# Shaping a nanobody against YALI0D02453p

YALI0D02453p is a protein from the yeast Yarrowia lipolytica, and the sequence used here may be one domain of it.

Target: MGMIYIKQAQQEHTSTSQLPLIAGNNSYLGDLLNSDAPPDKQLSAGFFRQLKGEPLKYKYDYDEMKICVEGGMRVSDGTQTVDAKPGDIFYFHDGDEITFDTDDYALNFFVGLRPKGQV

Starting nanobody: QVQLVESGGGLVQAGGTLKLSCAASGSIYRILSMAWYRQAPGKQRELVASINSYDIIVYADSVKGRFTISKDNAENTLYLRMNSLKPEDTAVYYCKAKVDLGYLLESYWGQGTQVTVSS

Computed backbone of the complex, before any changes:
């Protein structure tokens, strides 16, 4: 068992034809890598593409970290709202209710502590 | 506003078969994923099997080859066929669903159904 390397993942695995639609007509998210751990200790990583449209409201029941890698995303936890730019990192806790919105589009890489495919 | 109701639990001898069902009802726009978890006395709740709307299926190693998860999208119902049951499968089995309410993506849990496997 060794390192898994995915060359050019941001460029090659993040189109709307590759990522599952999870909400509305504008929120796309799919796993790219999942750890070999038991499902209750599994890391699930991939990309989240948000297009202009209805905001995505999502209530977490797991922990997840996310980095914005393209575009810009407005993110609110109900007490603060930030305009994320590429390079900005988030930590979302189990129980957080988050609103994701954008004026154009955003692409994010995430790692969540959840079973594969359980978005 | 969403309810998950498990059924099909009971007492069975080792080597036996049970089929669990979980019916989802309420104000549901769509179901993104469903899963079976179990909790034995004194243990943490653990994932048994999950299936999402793209038919990605995950099983815990301890049940692979013995249990089969399936769903009926028309009835919003999740199933777990449990073959070759062992005493260590004894637990309360819970249904979980990640649901798109139209305005929020949120998880729901059922109340659980007891499975007891006697030697």
């Amino acid at each position: 068992m060794g390192m898994i390397y995915i060359k050019q993942a941001q460029q090659e695995h993040t189109s709307t034809s590759q990522l599952p639609l999870i909400a509305g007509n504008n929120s796309y998210l799919g796993d790219l890598l999942n750890s070999d751990a038991p499902p209750d200790k599994q890391l699930s990583a991939g990309f989240f593409r948000q297009l202009k449209g209805e905001p995505l409201k999502y209530k977490y029941d797991y922990d997840e970290m996310k980095i914005c890698v393209e575009g810009g995303m407005r993110v609110s936890d109900g007490t603060q709202t930030v305009d994320a730019k590429p390079g900005d990192i988030f930590y979302f806790h189990d129980g957080d209710e988050i609103t994701f919105d954008t004026d154009d589009y955003a692409l994010n890489f995430f790692v969540g502590l959840r079973p594969k495919g359980q978005v | 506003q969403v309810q998950l109701v498990e059924s099909g639990g009971g007492l069975v001898q080792a080597g036996g078969t049970l089929k669990l069902s979980c019916a989802a009802s309420g104000s549901i726009y769509r179901i993104l994923s469903m899963a079976w978890y179990r909790q034995a006395p004194g243990k943490q709740r653990e994932l048994v099997a999950s299936i999402n709307s793209y038919d990605i299926i995950v099983y815990a190693d301890s049940v692979k080859g013995r249990f089969t998860i399936s769903k009926d999208n028309a009835e919003n119902t999740l199933y777990l066929r449990m073959n070759s049951l062992k005493p260590e499968d004894t637990a309360v089995y819970y249904c979980k669903a990640k649901v798109d309410l139209g305005y929020l993506l949120e998880s729901y849990w059922g109340q659980g159904t007891q499975v007891t496997v006697s030697s």

The site comprised the target strand L56–Y60, neighboring D61 and E97, the P20–A23 loop, P39 and the tail P115–V119. Every structure and binding outcome here was computed, and none was measured. Numbering is sequential along each chain, not by an antibody scheme. Mutations are always in the nanobody, whose binding loops are CDR1, CDR2 and CDR3.

## The tail and the P20–A23 loop

The first design was L32H/S33N/Y54D. In CDR1, L32 had touched target I22 and S33 had hydrogen-bonded to target Q118; Y54 in CDR2 had met target P20 and the L21 backbone. Predicted affinity fell. H32 and N33 reached target V119, but D54 only grazed P20 and CDR3 lost some packing, either of which may have outweighed the gains.

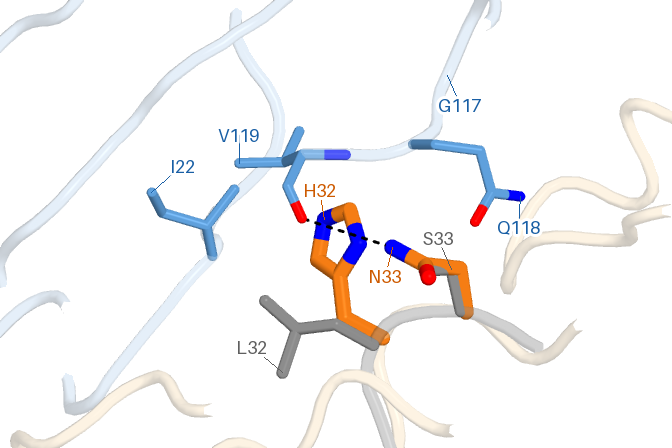
S33N and L32H near target I22, Q118 and V119, with old side chains gray, new ones orange and target residues blue. The close-ups each come from a single predicted structure, whose polar contacts are dashed; the discussion ignores those that don't recur across predictions.

## CDR3 and the target strand

Y59D/L105M changed a CDR2 residue without steady contacts and L105, which lay against target I22, A23, L56 and Y58 while pairing its backbone with K57 and K59. The modelled interaction got weaker. M105 kept the pairing but lost I22, perhaps fitting less well.

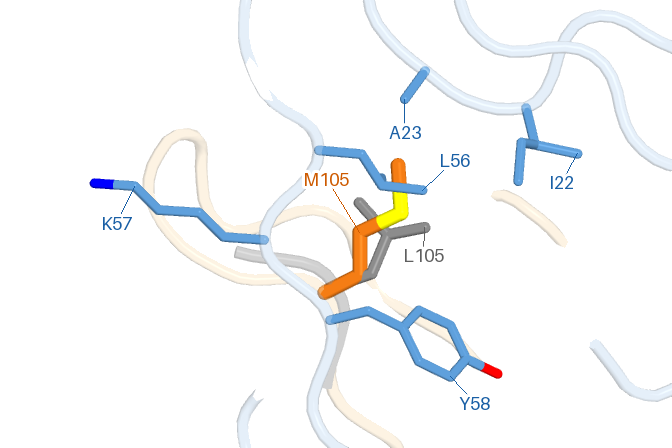
L105M beside target I22, A23 and L56–Y58.

K98L/L104P/S107P altered CDR3. K98 had formed a salt bridge with target D61 and contacted Y58 and V119, L104 had touched target K57, Y58 and E97, and S107 had hydrogen-bonded to D61. Predicted affinity fell sharply, and no reliable complex emerged. Losing the salt bridge or distorting the strand pairing with proline could explain this.

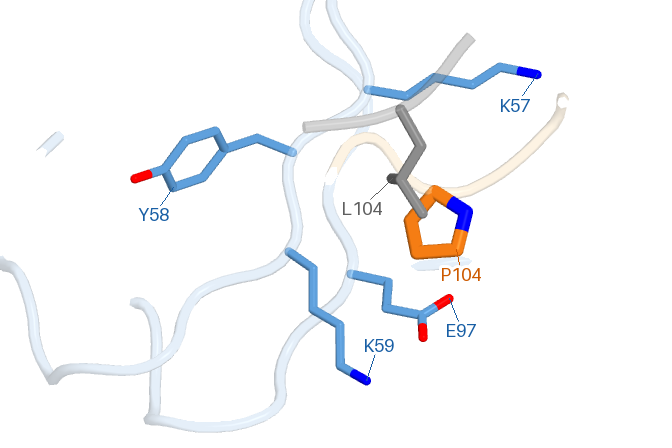
L104P beside target K57–K59 and E97.

## The CDR2 face and its neighbors

In R30I/I56L/V58P, the original R30 had grazed target L21 and I22, while I56 and V58 rested on target K116. This was expected to be a much weaker binder. L56 stayed on K116, but P58 hardly reached it and binder Y54 lost its hydrogen bond, suggesting that proline disturbed CDR2.

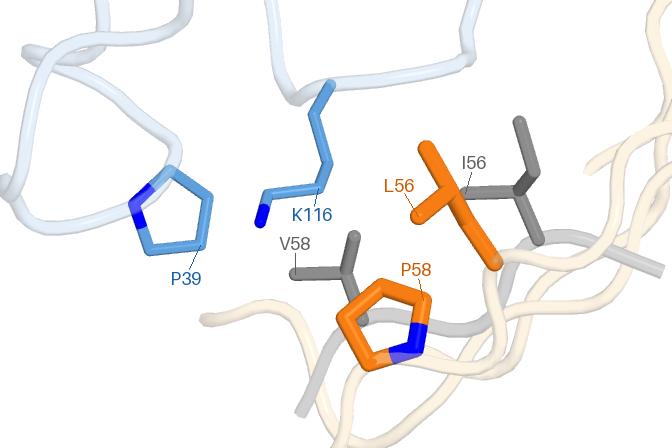
V58P and I56L near target P39 and K116.

Y54K/D100S replaced the tyrosine on target P20 and L21 and a CDR3 aspartate that brushed target I22 and A23. Predicted affinity held steady, so the starting nanobody was retained. K54 kept P20 without the L21 hydrogen bond, which therefore seemed dispensable.

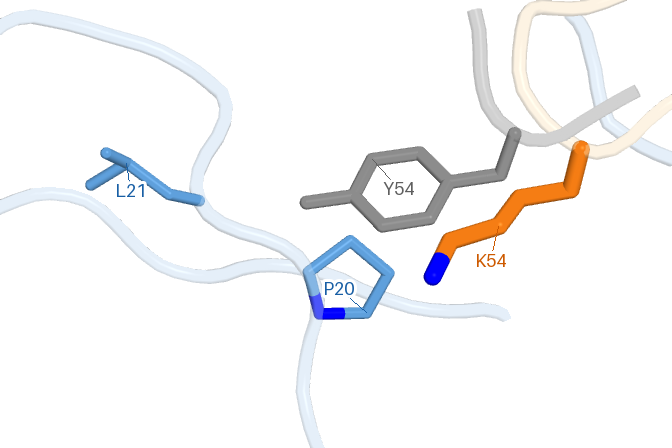
Y54K beside target P20 and L21.

S50A/Y59E/L105S changed S50, which lay on target Q118, along with the noncontacting Y59 and strand-pairing L105. The combination was predicted to diminish binding. A50 retained its contact and E59 grazed target P39. S105 kept the pairing and target Y58 but lost I22, A23 and L56, so it may have been too small or polar.

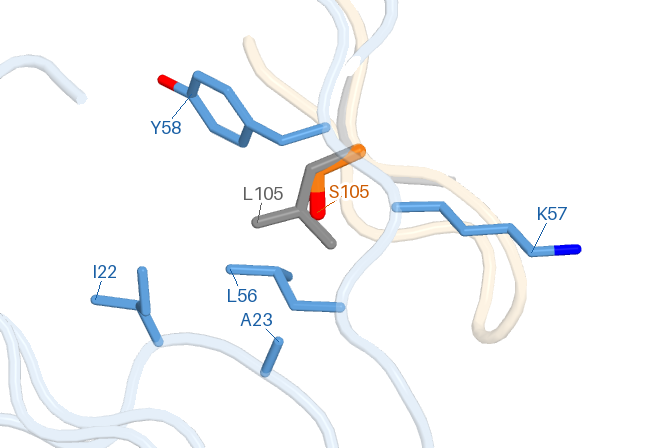
L105S beside target I22, A23 and L56–Y58.

A35N/I56Y enlarged an alanine at the fringe of target Q118 and the isoleucine on target K116. The modelled interaction got much weaker. Both new residues hydrogen-bonded to those partners, so the contacts did not explain the loss.

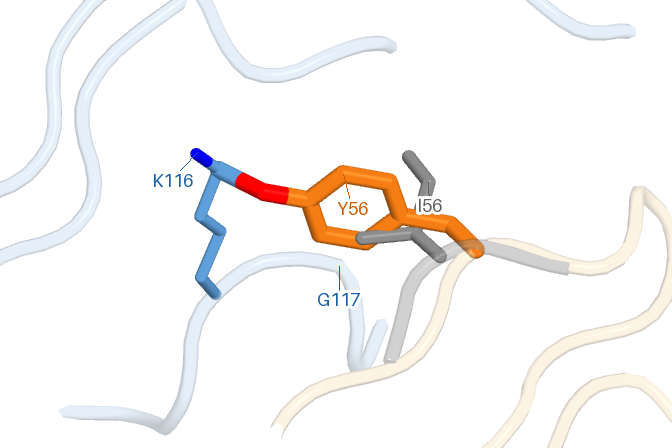
I56Y near target K116 and G117.

## Around target D61 and Q118

K98M/S107H replaced CDR3's salt bridge and hydrogen bond to target D61. Predicted affinity dropped steeply, leaving no dependable binding pose. Methionine resembles lysine in length but is uncharged, again suggesting a need for positive charge at 98, although the bulky histidine could also have interfered.

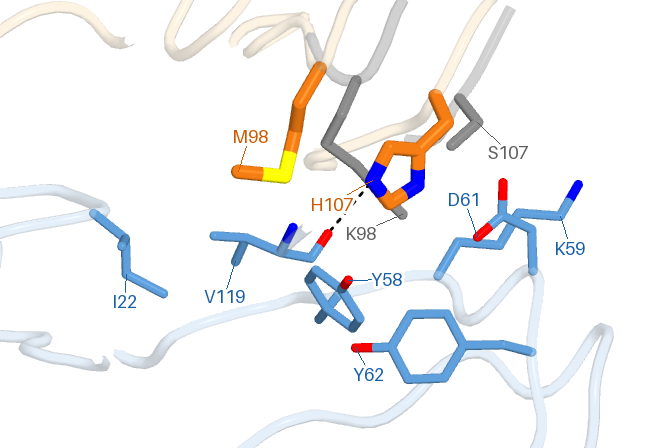
K98M and S107H near target Y58, D61 and V119.

A35K/I56T revisited the residues beside target Q118 and K116. This was expected to be a far weaker binder, and it could not be placed on the target with confidence. As with A35N, a side chain larger than alanine may have crowded the site, though position 56 changed both times.

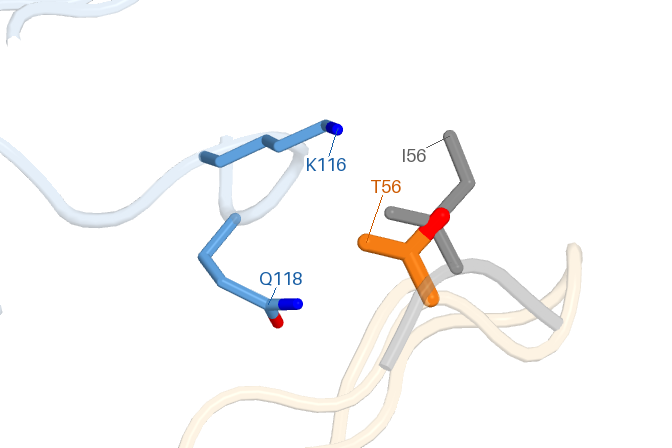
I56T near target K116 and Q118.

K98R/L105I changed the lysine bridging to target D61 and the leucine spanning target I22, A23, L56 and Y58. Predicted affinity rose, making this the best design so far, and both mutations were carried forward. R98 kept the salt bridge and added hydrogen bonds to the target K59 and V119 backbones, plausibly tying strand to tail through its broad guanidinium group. I105 kept the pairing but packed only against Y58, so leucine's wider reach was apparently unnecessary.

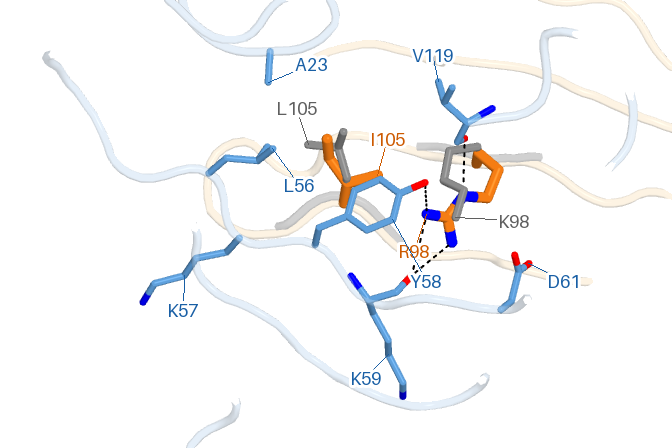
L105I and K98R near target K57–K59, D61 and V119.

## Backbone contacts along the tail and strand

N52H/Y54R/S107T altered N52, which hydrogen-bonded to the target G117 backbone, Y54 on target P20 and L21, and S107 on target D61. The modelled interaction became far weaker. T107 kept its hydrogen bond, whereas H52 and R54 lost theirs and binder S50 lost its bond to Q118. Since Y54K had been tolerated, a disturbed hold on the tail seemed likelier than the loss at L21.

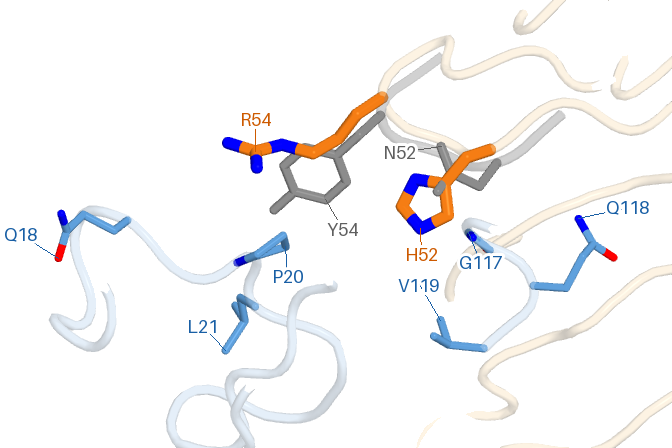
N52H and Y54R near target P20, L21 and G117–V119.

Y103T/I105M changed a tyrosine that skimmed target K57 and the isoleucine on target Y58. It was predicted to diminish binding greatly. The new residues kept the same contacts, and binder L104 lost target E97, which hardly accounted for so large a fall.

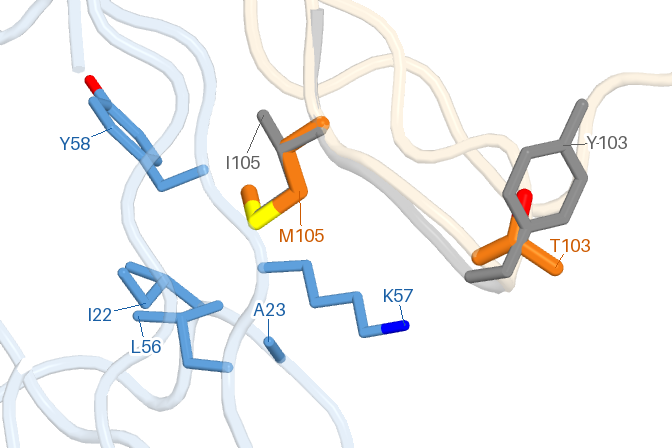
I105M and Y103T near target L56–Y58.

Y29L/S107P replaced a CDR1 tyrosine lacking steady contacts and the serine bonded to target D61. The result was expected to be a stronger binder and became the best design so far. P107 packed against D61, while binder L32 and S33 gained contacts with target V119. Proline may have stiffened CDR3 usefully, although Y29L could have contributed. Its presence in K98L/L104P/S107P had evidently been no reason to rule it out.

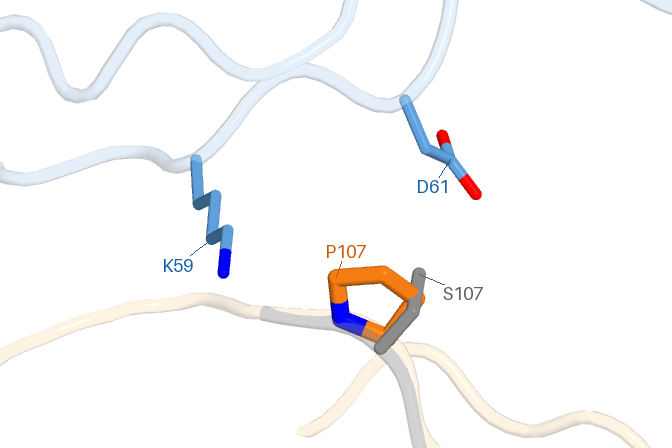
S107P beside target K59 and D61.

## CDR1, CDR2 and the rim

Y54Q/I57T/V58N changed Y54 on target P20 and L21, the noncontacting I57, and V58 on target K116. Predicted affinity was essentially unchanged, and the mutations were not kept. Q54 still touched P20, N58 still touched K116 and T57 grazed it, suggesting that this rim accepted polar residues.

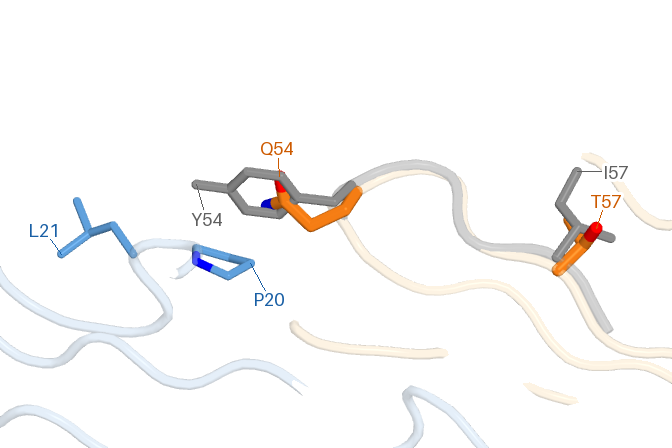
Y54Q and I57T near target P20 and L21.

S33I/E106I replaced S33, which touched target Q118 and hydrogen-bonded to the V119 backbone, and E106, which lay against target K59. The modelled interaction got weaker. Both isoleucines kept the packing, but I33 had no hydroxyl for V119, and binder N52 lost its bond to G117. The tail was probably held less securely.

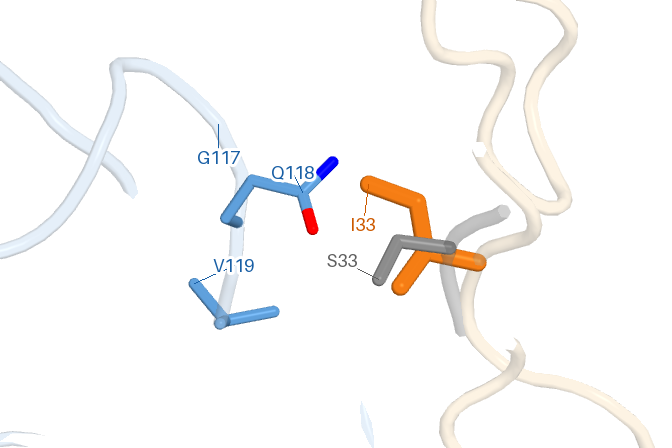
S33I beside target G117–V119.

In R30S/Y54Q/V99I, R30 had brushed target I22–G24, Y54 had met target P20 and L21, and V99 had no steady contact. The set was predicted to boost binding and became the best design so far. Q54 kept P20, while S30 and I99 made no lasting contacts. The contacts left the gain unexplained, though loop shape may have mattered.

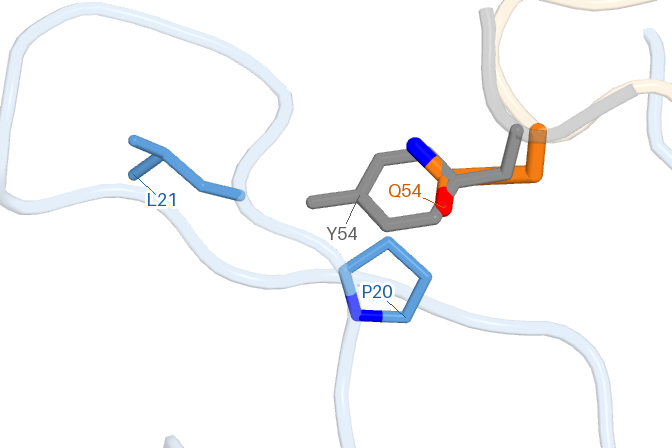
Y54Q beside target P20 and L21.

## Where tail and strand meet

S33K/K96Y changed the serine on target Q118 and V119 and the CDR3 lysine that formed a salt bridge with target D61. Predicted affinity fell a long way. Y96 offered D61 only a neutral hydrogen bond, and K33 bonded to the Q118 backbone instead of V119, while binder L32 and R98 lost their packing on V119. Both lost charge pairing and crowding were plausible causes.

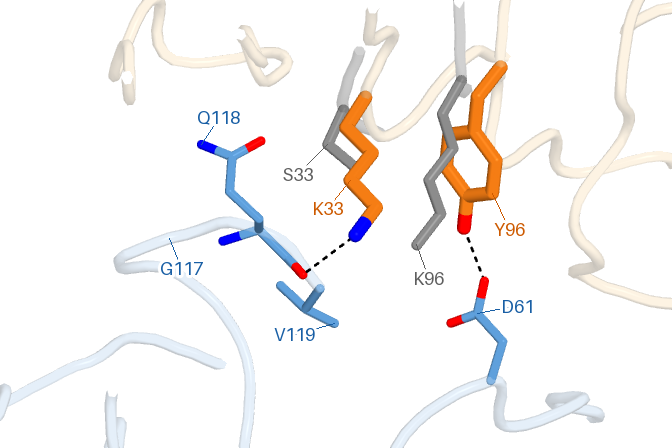
S33K and K96Y near target D61 and G117–V119.

S33I/D100S/L104F altered that same serine, D100 at the edge of target A23, and L104 on target K57 and Y58. It was expected to be a much weaker binder. I33 again lost the V119 hydrogen bond, S100 remained peripheral, and F104 traded Y58 for target K59 and E97. Both tail and strand may have fitted less well.

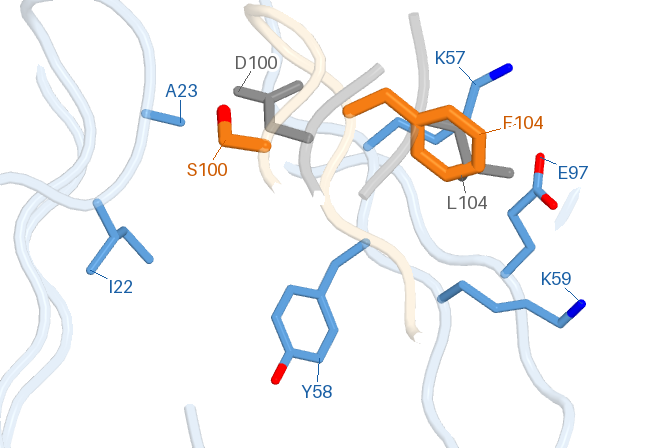
L104F and D100S near target I22, A23, K57–K59 and E97.

## What the target asks of a binder

The best design overall carried Y29L/R30S/Y54Q/K98R/V99I/L105I/S107P. It was expected to be a much stronger binder than the start, with a confidently modelled interface.

Final nanobody: QVQLVESGGGLVQAGGTLKLSCAASGSILSILSMAWYRQAPGKQRELVASINSQDIIVYADSVKGRFTISKDNAENTLYLRMNSLKPEDTAVYYCKARIDLGYLIEPYWGQGTQVTVSS

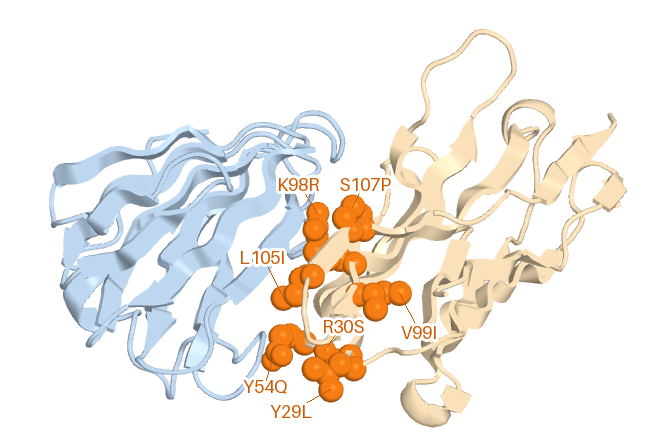
The final complex, with target pale blue, binder pale orange and mutated side chains as orange spheres.

The predictions favored positive charge facing target D61, from binder K96 and R98, with P107 packed alongside. They favored CDR3 backbone pairing with target K57 and K59, and the aliphatic L104 and I105 against Y58. Along the tail, they favored small polar S33 and N52 bonding to the target V119 and G117 backbones, S50 against Q118, and I56 against K116. Framework L47 rested on target P39 and P115 but was never varied. Position 54 appeared tolerant, with tyrosine, lysine or glutamine touching target P20.

Designs were predicted to bind less well when they removed the charge at 96 or 98, enlarged 33, 35 or 52, put proline at 58 or 104, or put methionine or serine at 105. Because mutations always came in combination, these preferences remain inferences.